# A nanobody against a bacterial mRNA interferase

The surface this nanobody covers on a bacterial mRNA interferase spans a loop of basic and hydrophobic residues, neighbouring strands, and an acidic helix near the chain's end. Every statement about binding here rests on computed structures and outcomes, not on experiments.

Target: MGVVAKRFDVFLVNLDPTIGSEIQKTRPCVIVSPDEMNRYISTVIIAPMTTRGRIYPTRVICQFQGKDGQIVIDQIRTVDKSRLVKKIGQISQEEQREVLDILAEMFAE

Starting nanobody: EVKLVESGGGLVQPGGSLRLSCAASGGTRSPYIIGWYRQTPGKQRDLVADIDLLGGENYGDSVKGRFTISRDNTKNTVYLQMNSLKPEDTAVYYCARIDLGLRRGRFEEIYYWGQGTQVTVSS

This is the structural model for those sequences.
Amino acid sequence: MGVVAKRFDVFLVNLDPTIGSEIQKTRPCVIVSPDEMNRYISTVIIAPMTTRGRIYPTRVICQFQGKDGQIVIDQIRTVDKSRLVKKIGQISQEEQREVLDILAEMFAE
Amino acid sequence: EVKLVESGGGLVQPGGSLRLSCAASGGTRSPYIIGWYRQTPGKQRDLVADIDLLGGENYGDSVKGRFTISRDNTKNTVYLQMNSLKPEDTAVYYCARIDLGLRRGRFEEIYYWGQGTQVTVSS
């Protein structure tokens, strides 16, 4: 009966501890790992969301809770599912395509 | 289809102030920065200030502390407040939109330019 983390869900995620310019504290994050991973592996890959910071080509402009923000693909990380506090939404279809496009371009040769 | 319309340029005495406006319209949802560049004859366009969609500001070294960039999202307008103007600030000021892209690990920038507005600082 529990809610499974699915790709493009937005969760509140506990990111502490962190270092340097890493986004920290409990933050909205987008699940970017595929559902095969999400189902069978104890960790997920997330991209944090923020209303702050400089934009870069590795970031997706988004609207979240009525505010403009960005999905920070350059700070994707693997986290244990225990860090997922609760689901708070899902990014739009257009944002989903942009996330996938950036992931593909980020790692292509 | 990106349109950038500058206004607010003119002649001002040293130490004076001017406020430039850039009304922006069009373009895609792609991430972008809007800002001001300036150019004197025979030189390339130099960054004055820019601002991103989330309010992040960047300034050229020669204008830090004197110029302030801001944005009014309800009017799609970017402003440059220029204080303590010096003769060295004399230039054509261009509004620019820079669309940010990523292709095969490489950052790409696509510039869109307005027509420019003259700022002249002289006694």

Numbering is sequential along each chain, with no antibody scheme. Each step alters the running best, initially the starting nanobody, and substitutions carry forward only where stated.

## Step 1: L100S

Binder Leu100, in the CDR3 loop, rests against target Ile55, Tyr56 and Pro57. What does serine do here?

Prediction: Binding is weaker, and the complex cannot be placed reliably. A small polar side chain probably leaves this hydrophobic patch poorly covered.

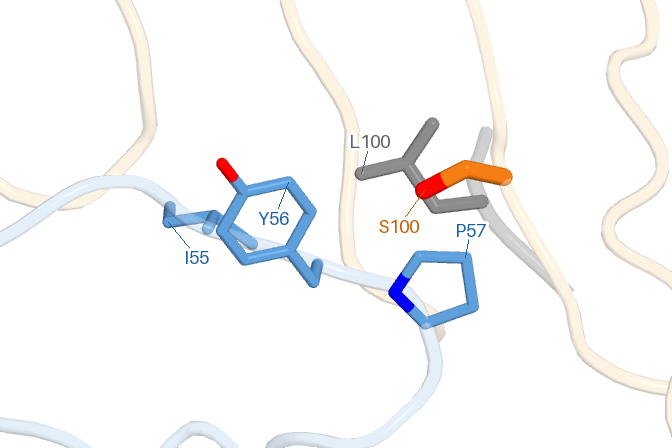
L100S, with the old side chain gray, the new one orange, and target Ile55, Tyr56 and Pro57 blue. In every panel, a dashed line is a polar contact in that particular model; the text counts only contacts that most of the models share.

## Step 2: G56S

Binder Gly56, in CDR2, has no steady partner. What follows from adding a side chain?

Prediction: The effect is positive, and G56S joins the running best. Ser56 lies against target Arg54 and makes a backbone hydrogen bond to it, apparently outweighing binder Leu53's lost contact with target Ile61.

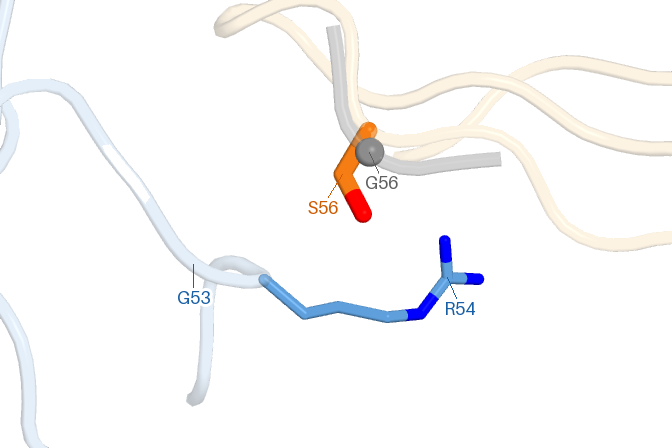
G56S beside target Gly53 and Arg54.

## Step 3: D50Q/S56W/G105F

Binder Asp50 forms a salt bridge with target Arg54, Ser56's partner, while binder Gly105 bonds backbone to backbone with target Glu105. How do larger residues fare?

Prediction: Binding is far weaker, with no dependable pose. Lost charge pairing or crowding could be responsible.

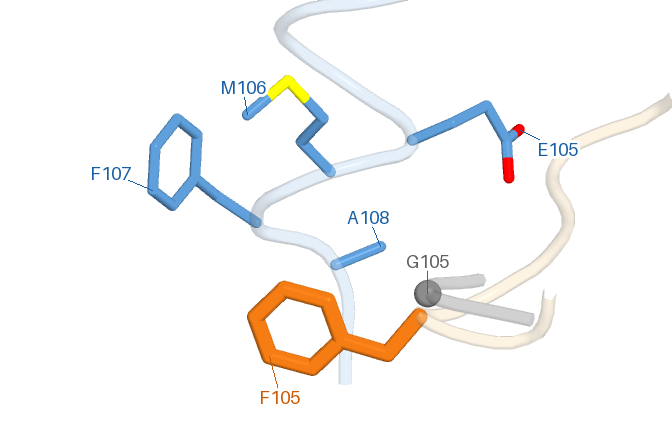
G105F near target Glu105, Met106, Phe107 and Ala108.

## Step 4: G101E/R104L

In CDR3, Gly101 grazes target Pro57, while Arg104 contacts target Glu109 and makes a backbone hydrogen bond to target Glu105. What if both change?

Prediction: The effect is strongly negative. Both positions keep their contacts, so the cause may be electrostatic: the loop becomes more negative beside an acidic surface.

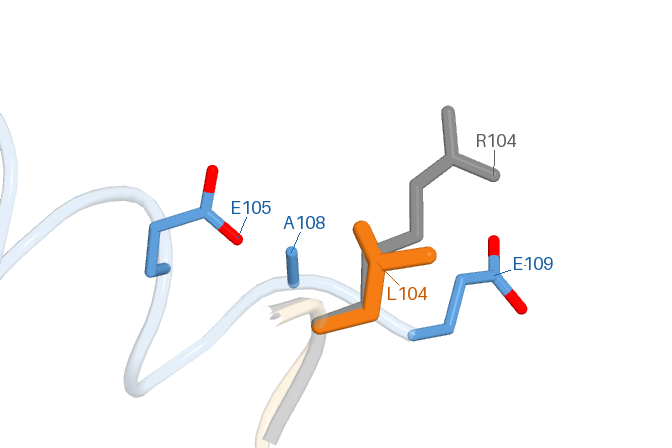
R104L with target Glu105, Ala108 and Glu109.

## Step 5: D50G/L54I/F107Y

Binder Asp50 pairs with target Arg54, Leu54 nestles among target Ile55, Asp68, Gly69 and Gln70, and Phe107 covers target Pro57 and Thr58. What comes of replacing them?

Prediction: Much weaker binding results, without a trustworthy pose. The missing carboxylate is one suspect, though altered branching or the added hydroxyl may contribute.

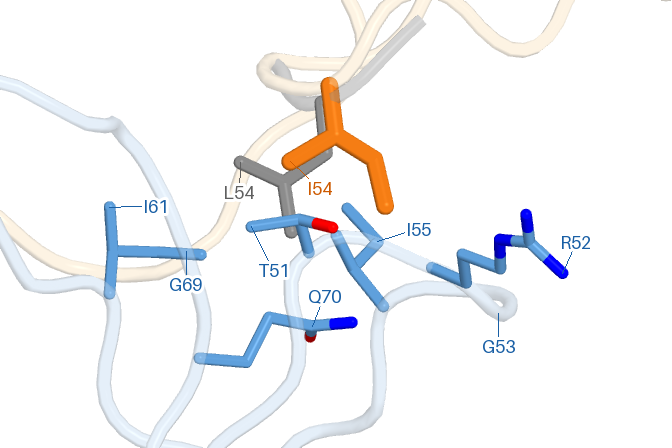
L54I among target Ile55, Ile61, Gly69 and Gln70.

## Step 6: L54A/G101K/F107Y

Binder Leu54 spans the target's loop and strand, Gly101 skims target Pro57, and Phe107 leans on that proline. How does this combination do?

Prediction: Binding is far weaker, and the pose is uncertain. Alanine may leave a gap, but its share cannot be separated.

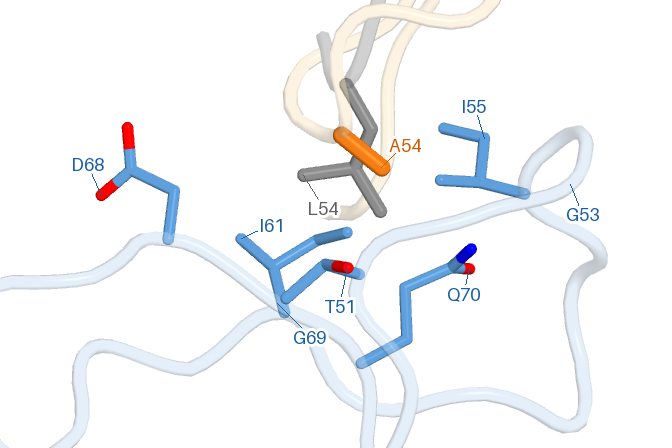
L54A among target Ile55, Ile61, Asp68, Gly69 and Gln70.

## Step 7: R29A

Binder Arg29, in CDR1, forms salt bridges with target Glu94 and Glu98. What does trimming it do?

Prediction: Binding is about the same, although Ala29 has no steady contact. Exposed salt bridges often barely repay the cost of shedding water, which may apply here.

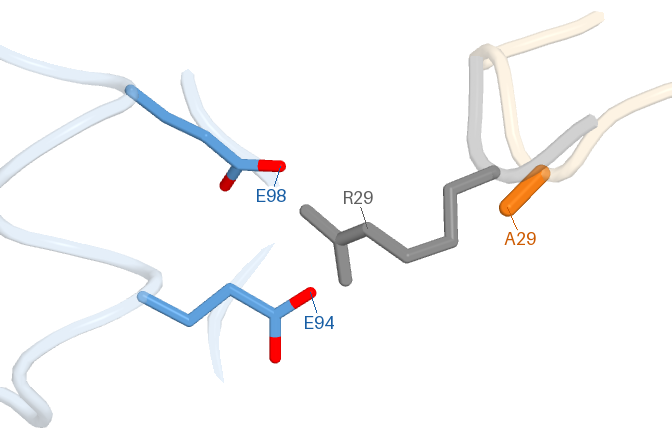
R29A opposite target Glu94 and Glu98.

## Step 8: N58P

Binder Asn58, in CDR2, only brushes target Arg54. How does proline compare?

Prediction: The effect is roughly neutral. Pro58 settles against Arg54 while binder Ser56 loses its hydrogen bond there, possibly an even trade.

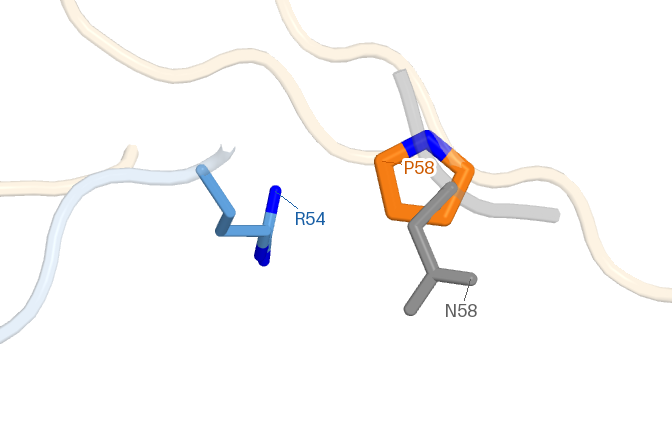
N58P beside target Arg54.

## Step 9: N58K/E108L

Binder Asn58 sits at the edge of target Arg54, and Glu108, in CDR3, has no steady partner. What does shifting their charges do?

Prediction: Binding is stronger, and both substitutions carry forward. Lys58 lies against Arg54 despite their like charges, Leu108 makes no steady contact, and binder Ser56's hydrogen bond goes. Added packing or a less negative binder may help, but neither substitution is tested alone.

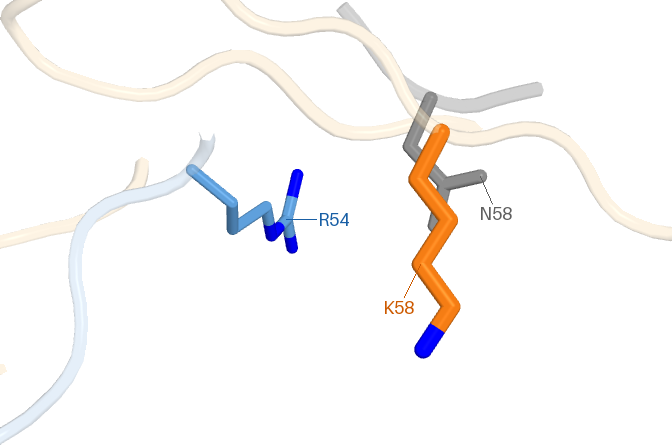
N58K beside target Arg54.

## Step 10: I34M/L108I/E109R

Binder Ile34, Leu108 and Glu109 all lack steady target contacts. Does replacing them matter?

Prediction: Binding is essentially unchanged. The new residues also stay off the target, and binder Arg29 loses its salt bridge to target Glu98.

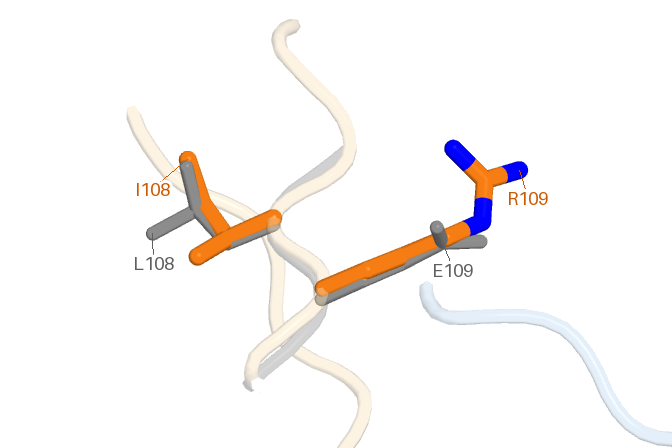
E109R and L108I, with no target residue close enough to draw.

## Step 11: R29L/R103F

Binder Arg29 pairs with target Glu94 and Glu98, while Arg103 hardly reaches target Glu105. How do hydrophobic replacements fare?

Prediction: The effect is negative. Leu29 finds no partner, Phe103 remains peripheral, and binder Pro31 leaves target Ile61. Since R29A is neutral, exposed hydrophobic bulk or losing Arg103's charge seems likelier to matter than the salt bridges.

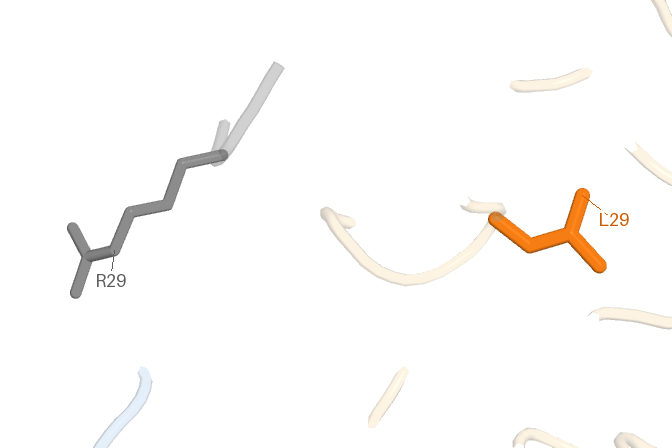
R29L, with the old binder overlaid on the new pose and no target residue in drawing range.

## Step 12: S30K

Binder Ser30, in CDR1, has no lasting contact. What does lysine bring?

Prediction: Binding stays about level. Lys30 finds no partner either and probably faces solvent.

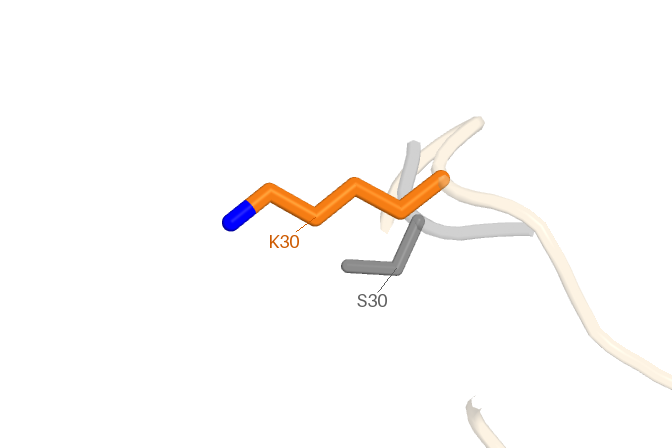
S30K, with no target residue near enough to show.

## Step 13: S56G/F107Y

Binder Ser56 rests on target Arg54, and Phe107 on target Pro57 and Thr58. What if one loses its side chain and the other gains a hydroxyl?

Prediction: Binding is much weaker. Tyr107 adds target Tyr56 to its contacts, but Gly56 scarcely reaches Arg54, and binder Lys58 stops packing there. A looser hold on Arg54 fits step 2, though tyrosine may also carry a cost.

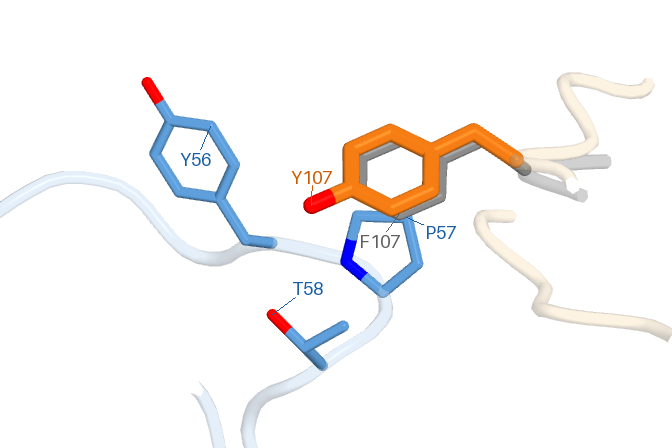
F107Y against target Tyr56, Pro57 and Thr58.

## Step 14: R29A/P31K/I110T

Binder Arg29 pairs with target Glu94 and Glu98, Pro31 touches target Ile61, and Ile110 has no steady contact. What happens when all three change?

Prediction: The effect is positive, and all three enter the running best. Lys31 meets target Pro57 and hydrogen-bonds to the backbone of target Arg59, while binder Ser30 now bonds to target Glu98. Ala29 and Thr110 have no steady partners. The new CDR1 bonds plausibly help, though no single substitution can claim the gain.

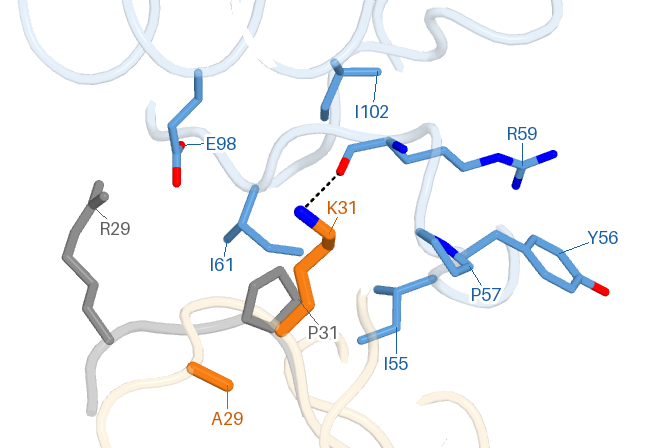
P31K and R29A with target Pro57, Arg59, Ile61 and Glu98.

## Step 15: S56Q/G101M/R103T

Binder Ser56 contacts target Arg54, while Gly101 and Arg103 lightly touch target Pro57 and Glu105, respectively. How does this trio of substitutions do?

Prediction: The effect is sharply negative. Gln56 engages target Gly53 and Arg54, and Met101 and Thr103 stay marginal. Binder Ser30, Leu54 and Leu102 lose target Glu98, Ile61 and Thr58, respectively, suggesting a wider disturbance of the fit.

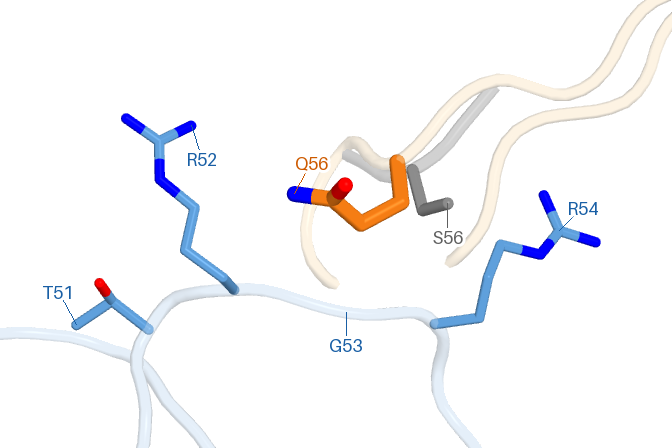
S56Q near target Thr51, Arg52, Gly53 and Arg54.

## Step 16: S30H/D52M

Binder Ser30 hydrogen-bonds to target Glu98, and Asp52 to the backbone of target Ile55. What do histidine and methionine do?

Prediction: Binding is weaker. His30 keeps its bond, whereas Met52 lies against target Arg54 and Ile55 without one. Leaving that backbone group unpaired is a likely cost.

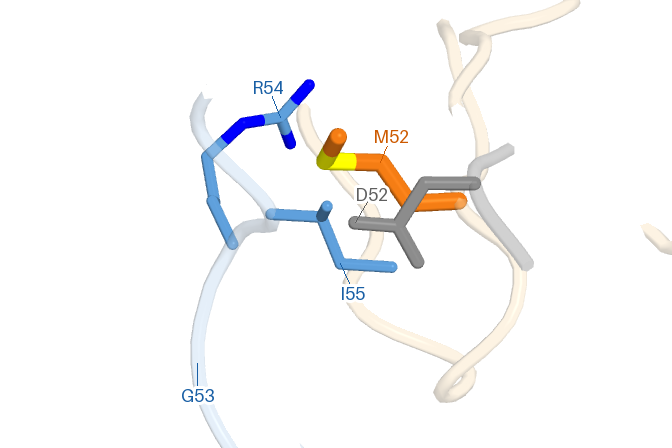
D52M beside target Gly53, Arg54 and Ile55.

## Step 17: D50I/R103Y

Binder Asp50 holds its salt bridge with target Arg54, and Arg103 grazes target Glu105. What if both become uncharged?

Prediction: Far weaker binding follows. Ile50 has no steady contact, and Tyr103 stays at the margin. The broken salt bridge is the simplest explanation, although R103Y may contribute.

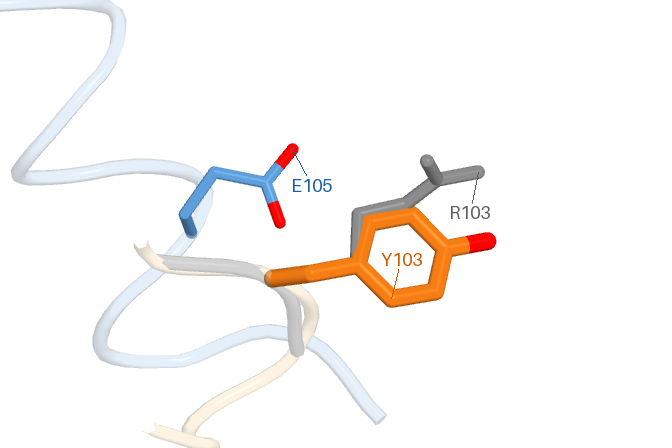
R103Y near target Glu105.

## The final design

The overall best comes from step 14 and carries R29A/P31K/G56S/N58K/E108L/I110T. Its predicted binding is far stronger than the starting nanobody's, and its interface is modelled with confidence.

Final nanobody: EVKLVESGGGLVQPGGSLRLSCAASGGTASKYIIGWYRQTPGKQRDLVADIDLLGSEKYGDSVKGRFTISRDNTKNTVYLQMNSLKPEDTAVYYCARIDLGLRRGRFLETYYWGQGTQVTVSS

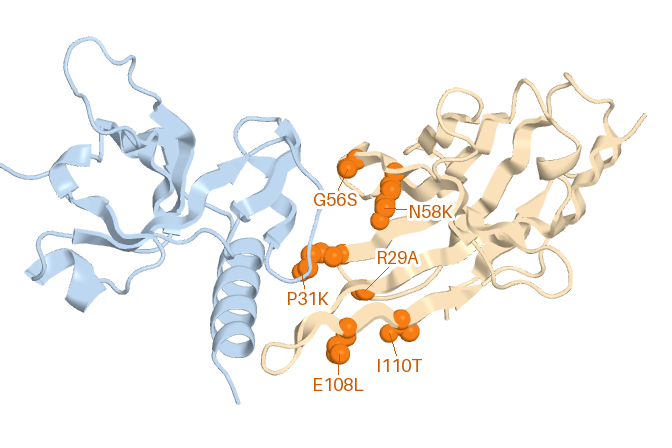
The final complex, with the target pale blue, the binder pale orange and substituted side chains as orange spheres.

## What this target wants

The predictions favor a CDR2 that surrounds target Arg54 with acidic Asp50, small Ser56 and long Lys58, while Asp52 bonds to the target's backbone nearby. In CDR1, they favor hydrogen-bond donors at positions 30 and 31, with Arg29 dispensable.

Hydrophobic binder residues carry the modelled packing: Leu54 and Leu100 around target Ile55, and Leu102 and Phe107 over target Pro57 and Thr58. Leu102 also reaches the helix, where binder Arg104 and Gly105 make backbone bonds to target Glu105.

The predictions argue against serine at binder position 100. Designs that replace binder Asp50, Asp52, Leu54, Gly101, Arg103, Arg104, Gly105 or Phe107 also fare worse, but always with several substitutions at once, so keeping each of those residues is a precaution whose individual value remains untested.